# Editing a nanobody against the thioesterase THEM4

The nanobody covers a patch of acyl-coenzyme A thioesterase THEM4, from Bacillota, where the end of a helix meets neighboring strands and a loop. Hydrophobic side chains fill the middle, with charged ones around the rim. All structures and binding changes described here come from computation, not experiment.

Target sequence: MELSYDHYCFGCGEHNPHGLKLKFTYDGTNIKTTFVPGEVHQGYPGIMHGGITSTILDEVMSRCINVLGYIAVTARLEVRFRESIPLHTPVTFEAWIVNRKRNLVDTEARALLSDGKVVAEAQGRFVIIQEQSSPTGHPQQT

Starting nanobody: DVQLQESGGGLVQAGGSLRLSCAASGSIDSFFLMGWWRQAPGKEREFVARISERGITFLADSVKGRFTISIDSAENTLALQMNRLKPEDTAVYYCFALGNGRYWGQGTQVTVSS

Co-folded model of the target and the binder:
Amino acid sequence: MELSYDHYCFGCGEHNPHGLKLKFTYDGTNIKTTFVPGEVHQGYPGIMHGGITSTILDEVMSRCINVLGYIAVTARLEVRFRESIPLHTPVTFEAWIVNRKRNLVDTEARALLSDGKVVAEAQGRFVIIQEQSSPTGHPQQT
Amino acid sequence: DVQLQESGGGLVQAGGSLRLSCAASGSIDSFFLMGWWRQAPGKEREFVARISERGITFLADSVKGRFTISIDSAENTLALQMNRLKPEDTAVYYCFALGNGRYWGQGTQVTVSS
Repeated sequence: MELSYDHYCFGCGEHNPHGLKLKFTYDGTNIKTTFVPGEVHQGYPGIMHGGITSTILDEVMSRCINVLGYIAVTARLEVRFRESIPLHTPVTFEAWIVNRKRNLVDTEARALLSDGKVVAEAQGRFVIIQEQSSPTGHPQQT
Repeated sequence: DVQLQESGGGLVQAGGSLRLSCAASGSIDSFFLMGWWRQAPGKEREFVARISERGITFLADSVKGRFTISIDSAENTLALQMNRLKPEDTAVYYCFALGNGRYWGQGTQVTVSS
């Protein structure tokens, strides 16, 4: 069975009516996305839910692998929450590949405010399970 | 430890061509991804082109149609063919490789005169 990423994914799926609809850019090393949380993403009043933060971190790390022509699944996700993320505040998430051994790919990610303050960090381990039949390539490259 | 060494930089007139090479101390086929980044004076290092172990290439918009990235397994080198060079292509060009770790070369200067 061949898996597809851009169908109903909560993070980036265009067809998921409740999804985050993340759009990515790739600078050759890092995947980036910017997200502005609203009321539907809050945990405690005025603060983005840590689960949403973790979802976005997982998505940007996974995307680093997808742009190289692979489908991978998350095997391990560790998130360090450094500061609360206020609603209605643009947050930039960026991720990169640190290492690959066989079908295991290690990644790192962080979330930053517009002034460059790091508000969350993540480490991920992914397992490559499939090559894409038609690589998705760079998400925002024109 | 992996060592990357660039060559092929130099001075060229606008509209001209250069071919950069990057030699790796280990097997080039062992890298997940290789590529080229560049840094102009006073600017941050920027992406130019990359190629994955599957041969999937990606080039920055500013160089599409002018630059070509390739791997020569027989010579164990990564290459960047740069055609129709412009003064704004002037920079130090760095080879990059990702495998069991991330590795950078020392850089080679490319200067495009008007």

Numbering runs sequentially along each chain rather than following an antibody scheme. Every round edits the best design so far and is compared with it.

## Round 1: L33P and R54L

Binder Leu33, in CDR1, rests against target Leu68. Arg54, in CDR2, reaches the target's Gly69 backbone and Tyr70 and forms a salt bridge with Glu131. The predicted effect is strongly negative, and the starting design stays. No reliable complex emerges. Proline may distort CDR1, but the two edits cannot be separated.

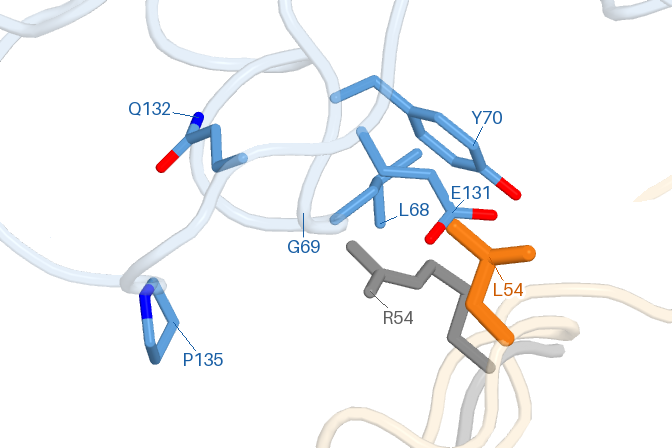
R54L near target Gly69, Tyr70 and Glu131, with the old side chain gray, the new one orange and target residues blue. Throughout, dashed lines are the polar contacts of just the one model drawn; some don't hold up in repeat predictions, and the text doesn't count them.

## Round 2: E53Y and I56V

In CDR2, binder Glu53 hydrogen-bonds to target Tyr70 and pairs with Arg100, while Ile56 grazes target Leu68 and Gly69. These edits are predicted to diminish binding sharply and are dropped. The model cannot place the variant with confidence. Losing the acid that faces target Arg100 is a plausible cause.

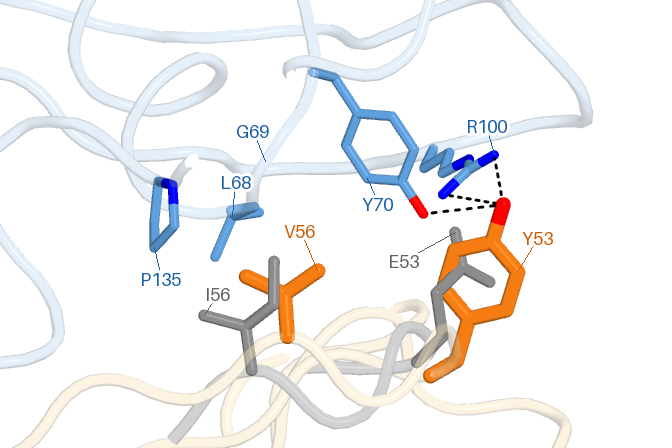
E53Y and I56V beside target Leu68, Tyr70 and Arg100.

## Round 3: F32L and G99E

Binder Phe32, in CDR1, sits among target Leu68, Tyr70, Ile97, Arg100 and Ile128. Gly99, in CDR3, makes a backbone-to-backbone hydrogen bond with target Arg100. The predicted effect is positive, and both edits are carried forward.

Leu32 keeps the ring's partners except target Ile128, and Glu99 keeps the backbone bond, though binder Gly101 loses its bond to target Asn99. Leucine may fit this hydrophobic site more comfortably, but the contacts do not explain the gain.

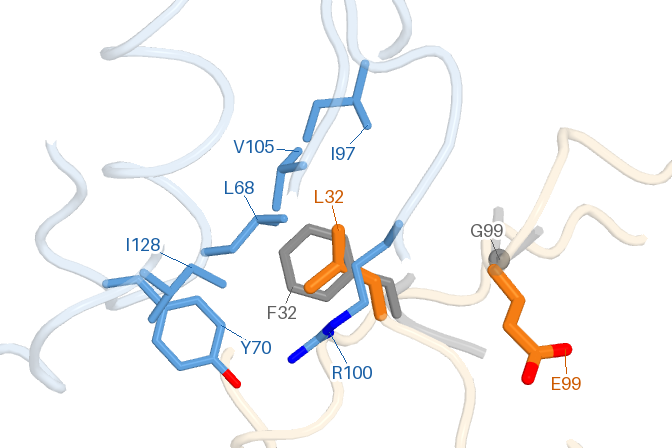
F32L and G99E with target Leu68, Tyr70, Ile97 and Arg100.

## Round 4: R50T, F58L and G101F

In CDR2, binder Arg50 bonds to the target's Val67 backbone and touches Leu68, while Phe58 lies against target Tyr26, Gln140 and Gln141. Gly101, in CDR3, skims target Val98 and Asn99. Predicted binding is essentially unchanged, so the edits are not kept.

Thr50 touches target Gly28 instead, Leu58 retains only Tyr26, and Phe101 stays peripheral. Binder Ile56 gains contact with target Leu68 as Leu33 loses it. Arg50 thus appears replaceable in this combination.

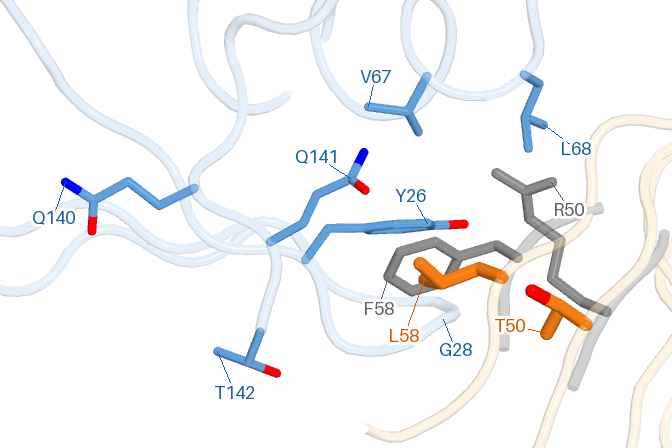
R50T and F58L near target Tyr26, Gly28, Val67 and Leu68.

## Round 5: E53M, F58L and G101M

Binder Glu53 engages target Tyr70 and Arg100, Phe58 meets target Tyr26, Gln140 and Gln141, and Gly101 lies at the edge. This set is predicted to diminish binding and is discarded.

Met53 loses both the hydrogen bond and the salt bridge, Leu58 again keeps only target Tyr26, and Met101 makes little contact. Since F58L also appears in the neutral round 4, the missing acid is the likeliest cause.

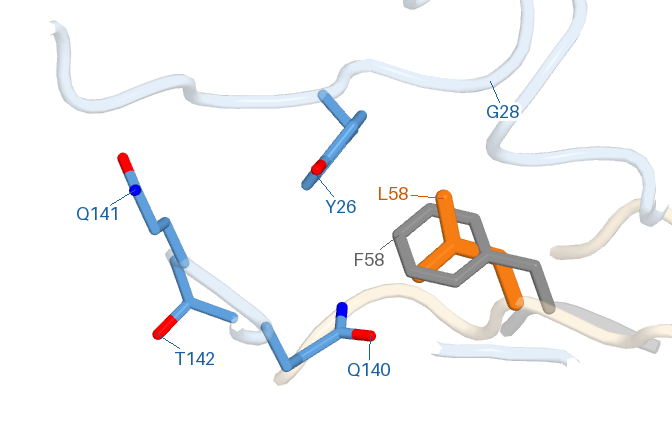
F58L with target Tyr26, Gln140 and Gln141.

## Round 6: F58Y, L98I and E99G

Binder Phe58 spans target Tyr26, Gln140 and Gln141. In CDR3, Leu98 touches target Ile97 and Glu99 holds the backbone bond to Arg100. Together the edits are predicted to boost binding, giving a new best design so far.

Tyr58 settles along target Tyr26, Asp27 and Gly28 and hydrogen-bonds to the Tyr26 backbone, plausibly through its added hydroxyl. That may explain the gain, since Ile98 and Gly99 preserve their predecessors' contacts.

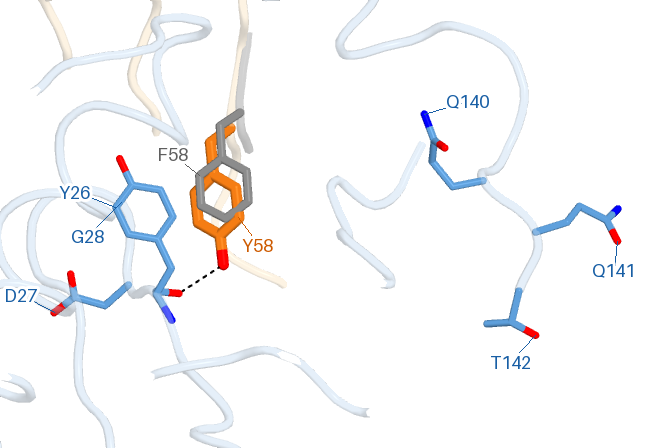
F58Y beside target Tyr26, Asp27 and Gly28.

## Round 7: R54Y and R102Y

Binder Arg54 now bonds to the backbones of target Gly69 and Gln132, as well as meeting Tyr70 and Glu131. Arg102, in CDR3, bonds to the target's Ile97 backbone and touches Val98. The predicted effect is heavily negative, and neither edit stays. With no dependable bound structure, it is unclear which ring might be poorly accommodated.

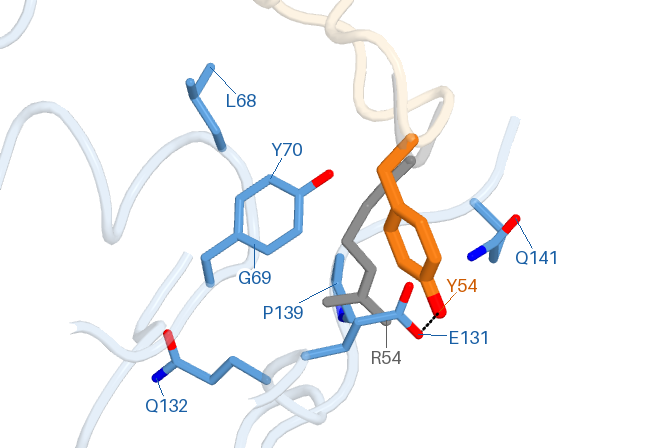
R54Y near target Gly69, Tyr70, Glu131 and Gln132.

## Round 8: L32M, S52G and Y58F

Binder Leu32 contacts target Leu68, Ile97 and Arg100. Ser52, in CDR2, sits against target Leu68, and Tyr58 bonds to the Tyr26 backbone. Here the predicted effect is negative, so the round 6 design stands.

Met32 adds contact with target Tyr70 and Val105, but Gly52 nearly loses Leu68, and Phe58 lies along the loop without a hydrogen bond. Those losses may outweigh methionine's extra reach.

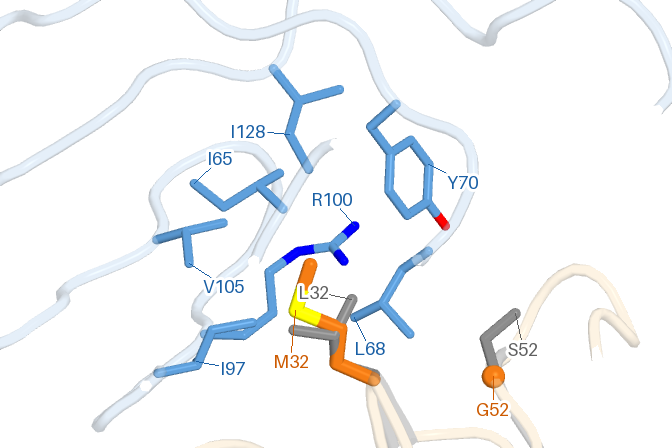
L32M and S52G with target Leu68, Tyr70, Ile97 and Val105.

## Round 9: R50I, S52N and Y58W

Binder Arg50 now hydrogen-bonds to target Tyr26 and the Val67 backbone, Ser52 touches target Leu68, and Tyr58 lines the Tyr26 loop. The trio is predicted to diminish binding greatly and is set aside. The binder's position becomes uncertain, perhaps because larger residues at 52 and 58 crowd the surface while hydrogen bonds are lost.

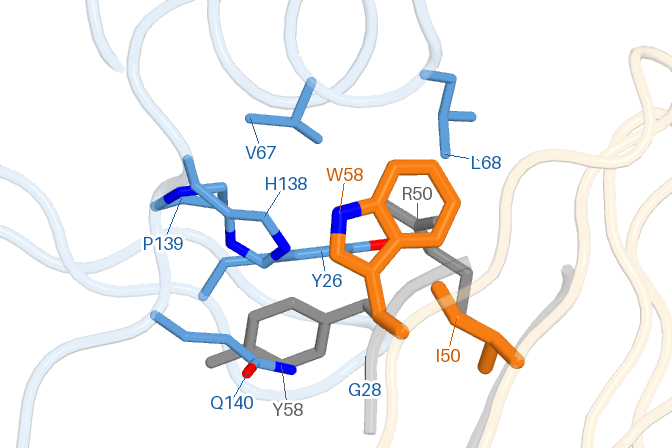
R50I and Y58W near target Tyr26, Gly28, Val67 and Leu68.

## Round 10: R50Y and S52V

Binder Arg50 bridges target Tyr26 and Val67, and it shares target Leu68 with Ser52. A large negative effect is predicted, so both residues remain as they were. No credible docking results. Because threonine is tolerated at 50 in round 4, ring bulk there or branching at 52 seems likelier than lost charge alone.

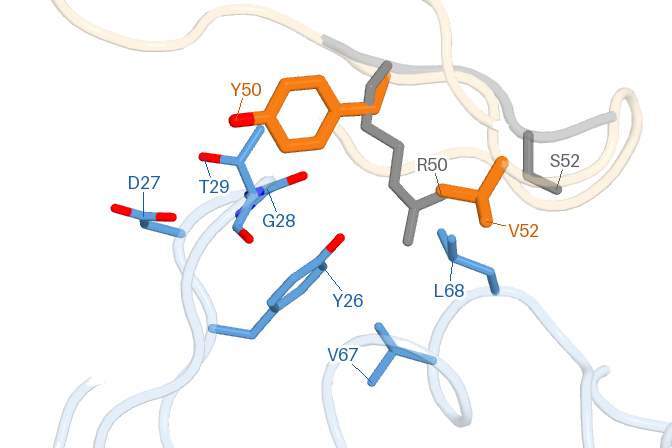
R50Y and S52V, laid onto the earlier design's pose, near target Tyr26, Val67 and Leu68.

## Round 11: L33Y, R54K and F96Y

Binder Leu33 touches target Leu68, Arg54 pairs with target Glu131, and Phe96, in CDR3, rests on target Thr29. Again the edits are predicted to diminish binding severely and are not adopted. The model finds no convincing arrangement. Lysine preserves the charge, so added bulk at 33 or 96 is a reasonable but untested suspect.

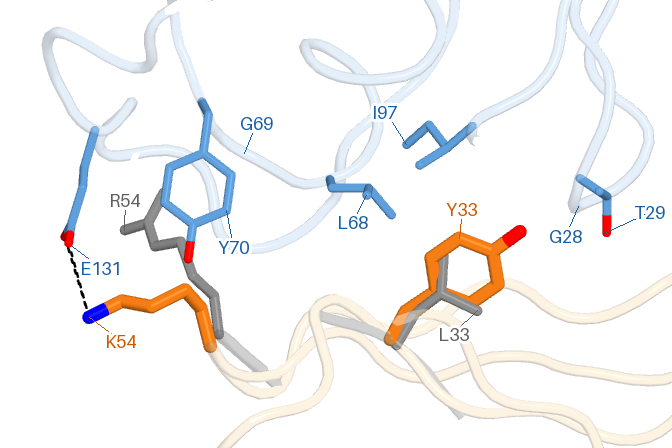
L33Y and R54K with target Leu68, Tyr70 and Glu131.

## Round 12: R54I and G101A

Binder Arg54 holds its salt bridge to target Glu131 and its bonds to the Gly69 and Gln132 backbones. Gly101 bonds through its backbone to target Asn99. The predicted effect is positive, and this becomes the best design so far.

Both positions lose their polar bonds, yet Ile54 still covers target Gly69, Tyr70 and Glu131. Binder Ser52 gains a hydrogen bond to the target's Leu68 backbone, and Leu32 reaches Val105, suggesting that the loops seat better. The salt bridge appears dispensable, so the earlier losses involving position 54 may reflect side-chain shape or the accompanying edits.

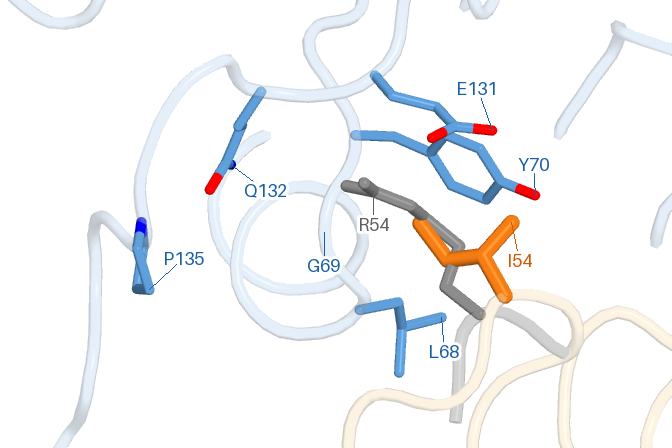
R54I against target Gly69, Tyr70 and Glu131.

## Round 13: E53D, I56V and R102K

Binder Glu53 engages target Tyr70 and Arg100, Ile56 touches target Leu68, and Arg102 bonds to the target's Ile97 backbone. These conservative edits are predicted to boost binding, and all are kept.

Asp53 preserves the hydrogen bond and salt bridge, Val56 adds target Met1, and Lys102 retains only glancing contact. The shorter acid may hold its partners with less flexibility, though no edit is isolated. The presence of I56V here points to E53Y as the trouble in round 2.

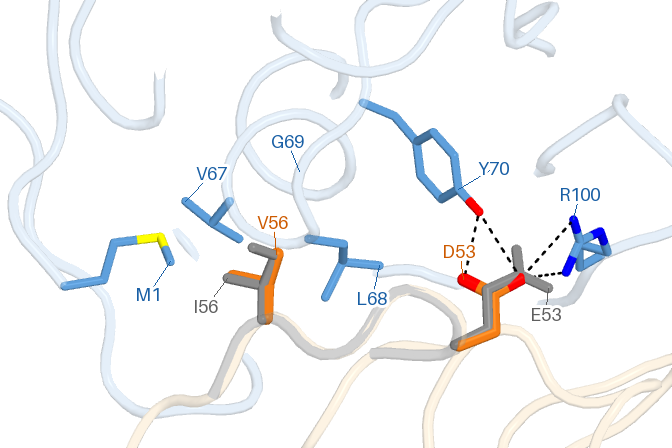
E53D and I56V with target Met1, Leu68, Tyr70 and Arg100.

## Round 14: S52M and D53G

Binder Ser52 bonds to the target's Leu68 backbone, while Asp53 links target Tyr70 and Arg100. The predicted effect is markedly negative, and the pair is rejected. No trustworthy complex forms in the model, probably because adjacent polar anchors disappear together.

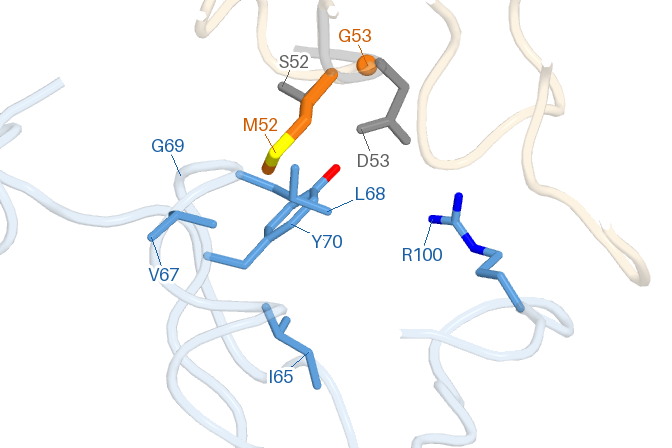
S52M and D53G, laid onto the earlier design's pose, beside target Leu68, Tyr70 and Arg100.

## Round 15: S52R and Y58K

Binder Ser52 and Tyr58 hydrogen-bond to the backbones of target Leu68 and Tyr26, respectively. Replacing them is predicted to diminish binding steeply, so the round 13 design stays. The variant's placement is unresolved. Arginine may be too large for serine's site, and lysine offers no flat ring to lay along the loop.

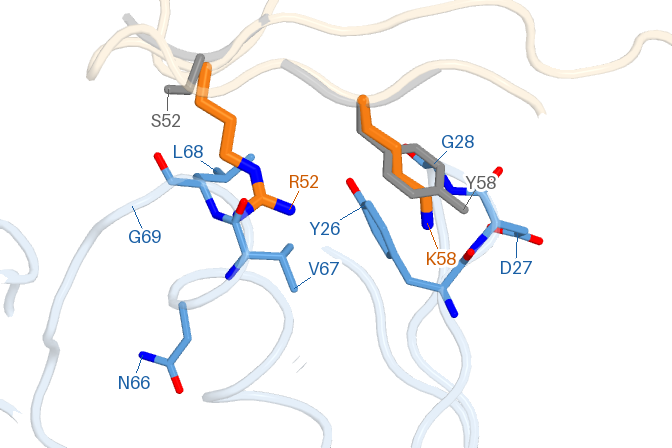
S52R and Y58K, laid onto the earlier design's pose, near target Tyr26, Gly28 and Leu68.

## Round 16: L32S and T57V

Binder Leu32 nestles among target Leu68, Tyr70, Ile97, Arg100 and Val105. Thr57, in CDR2, has no lasting target contact. The predicted effect is strongly negative, and the edits are dropped.

Ser32 keeps only target Arg100, Val57 just brushes Gln141, and binder Arg50 loses contact with target Leu68. A small polar side chain probably leaves the hydrophobic site unfilled.

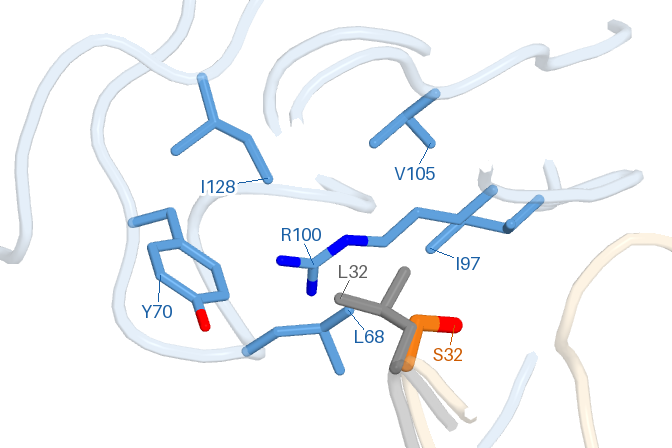
L32S among target Leu68, Tyr70, Ile97, Arg100 and Val105.

## What the predictions favor on this surface

The overall best is the round 13 design, which carries F32L, E53D, R54I, I56V, F58Y, L98I, G101A and R102K. It is predicted to bind far better than the start, with a confidently modelled interface.

Final nanobody: DVQLQESGGGLVQAGGSLRLSCAASGSIDSFLLMGWWRQAPGKEREFVARISDIGVTYLADSVKGRFTISIDSAENTLALQMNRLKPEDTAVYYCFAIGNAKYWGQGTQVTVSS

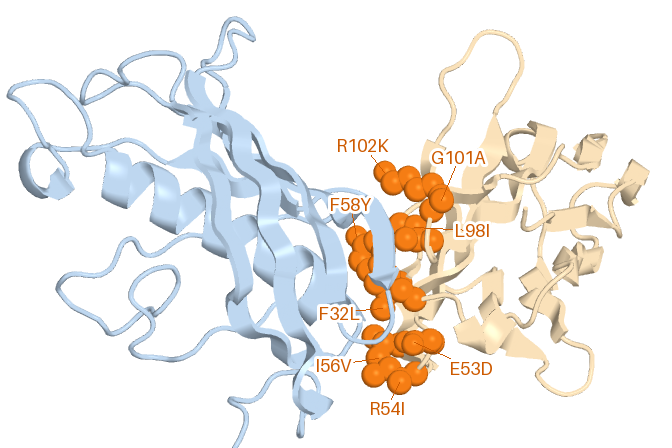
The final complex, with the target pale blue, the binder pale orange and side chains that differ from the start as orange spheres.

At the center, the predictions favor hydrophobic cover for target Leu68, Tyr70, Ile97 and Val105, supplied by binder Leu32, with Leu33 and Val56 also against Leu68. Around it they favor a small serine at 52 bonding to the target's Leu68 backbone, an acid at 53 facing target Tyr70 and Arg100, and tyrosine at 58 along the Tyr26 loop. Isoleucine at 54 can cover target Tyr70 without pairing with Glu131.

Binder Arg50 links target Tyr26 and Val67, although threonine is tolerated in one combination. CDR3 contributes Ile98 against target Ile97 and a backbone bond from position 99 to target Arg100, while framework Trp37 and Phe47 rest on the target's Asp27 to Thr29 stretch.

The predictions disfavor a small polar residue at 32, any tested replacement of Ser52, loss of the acid at 53, and proline or tyrosine at 33. Because the edits all come in groups, these single-position preferences remain inferences.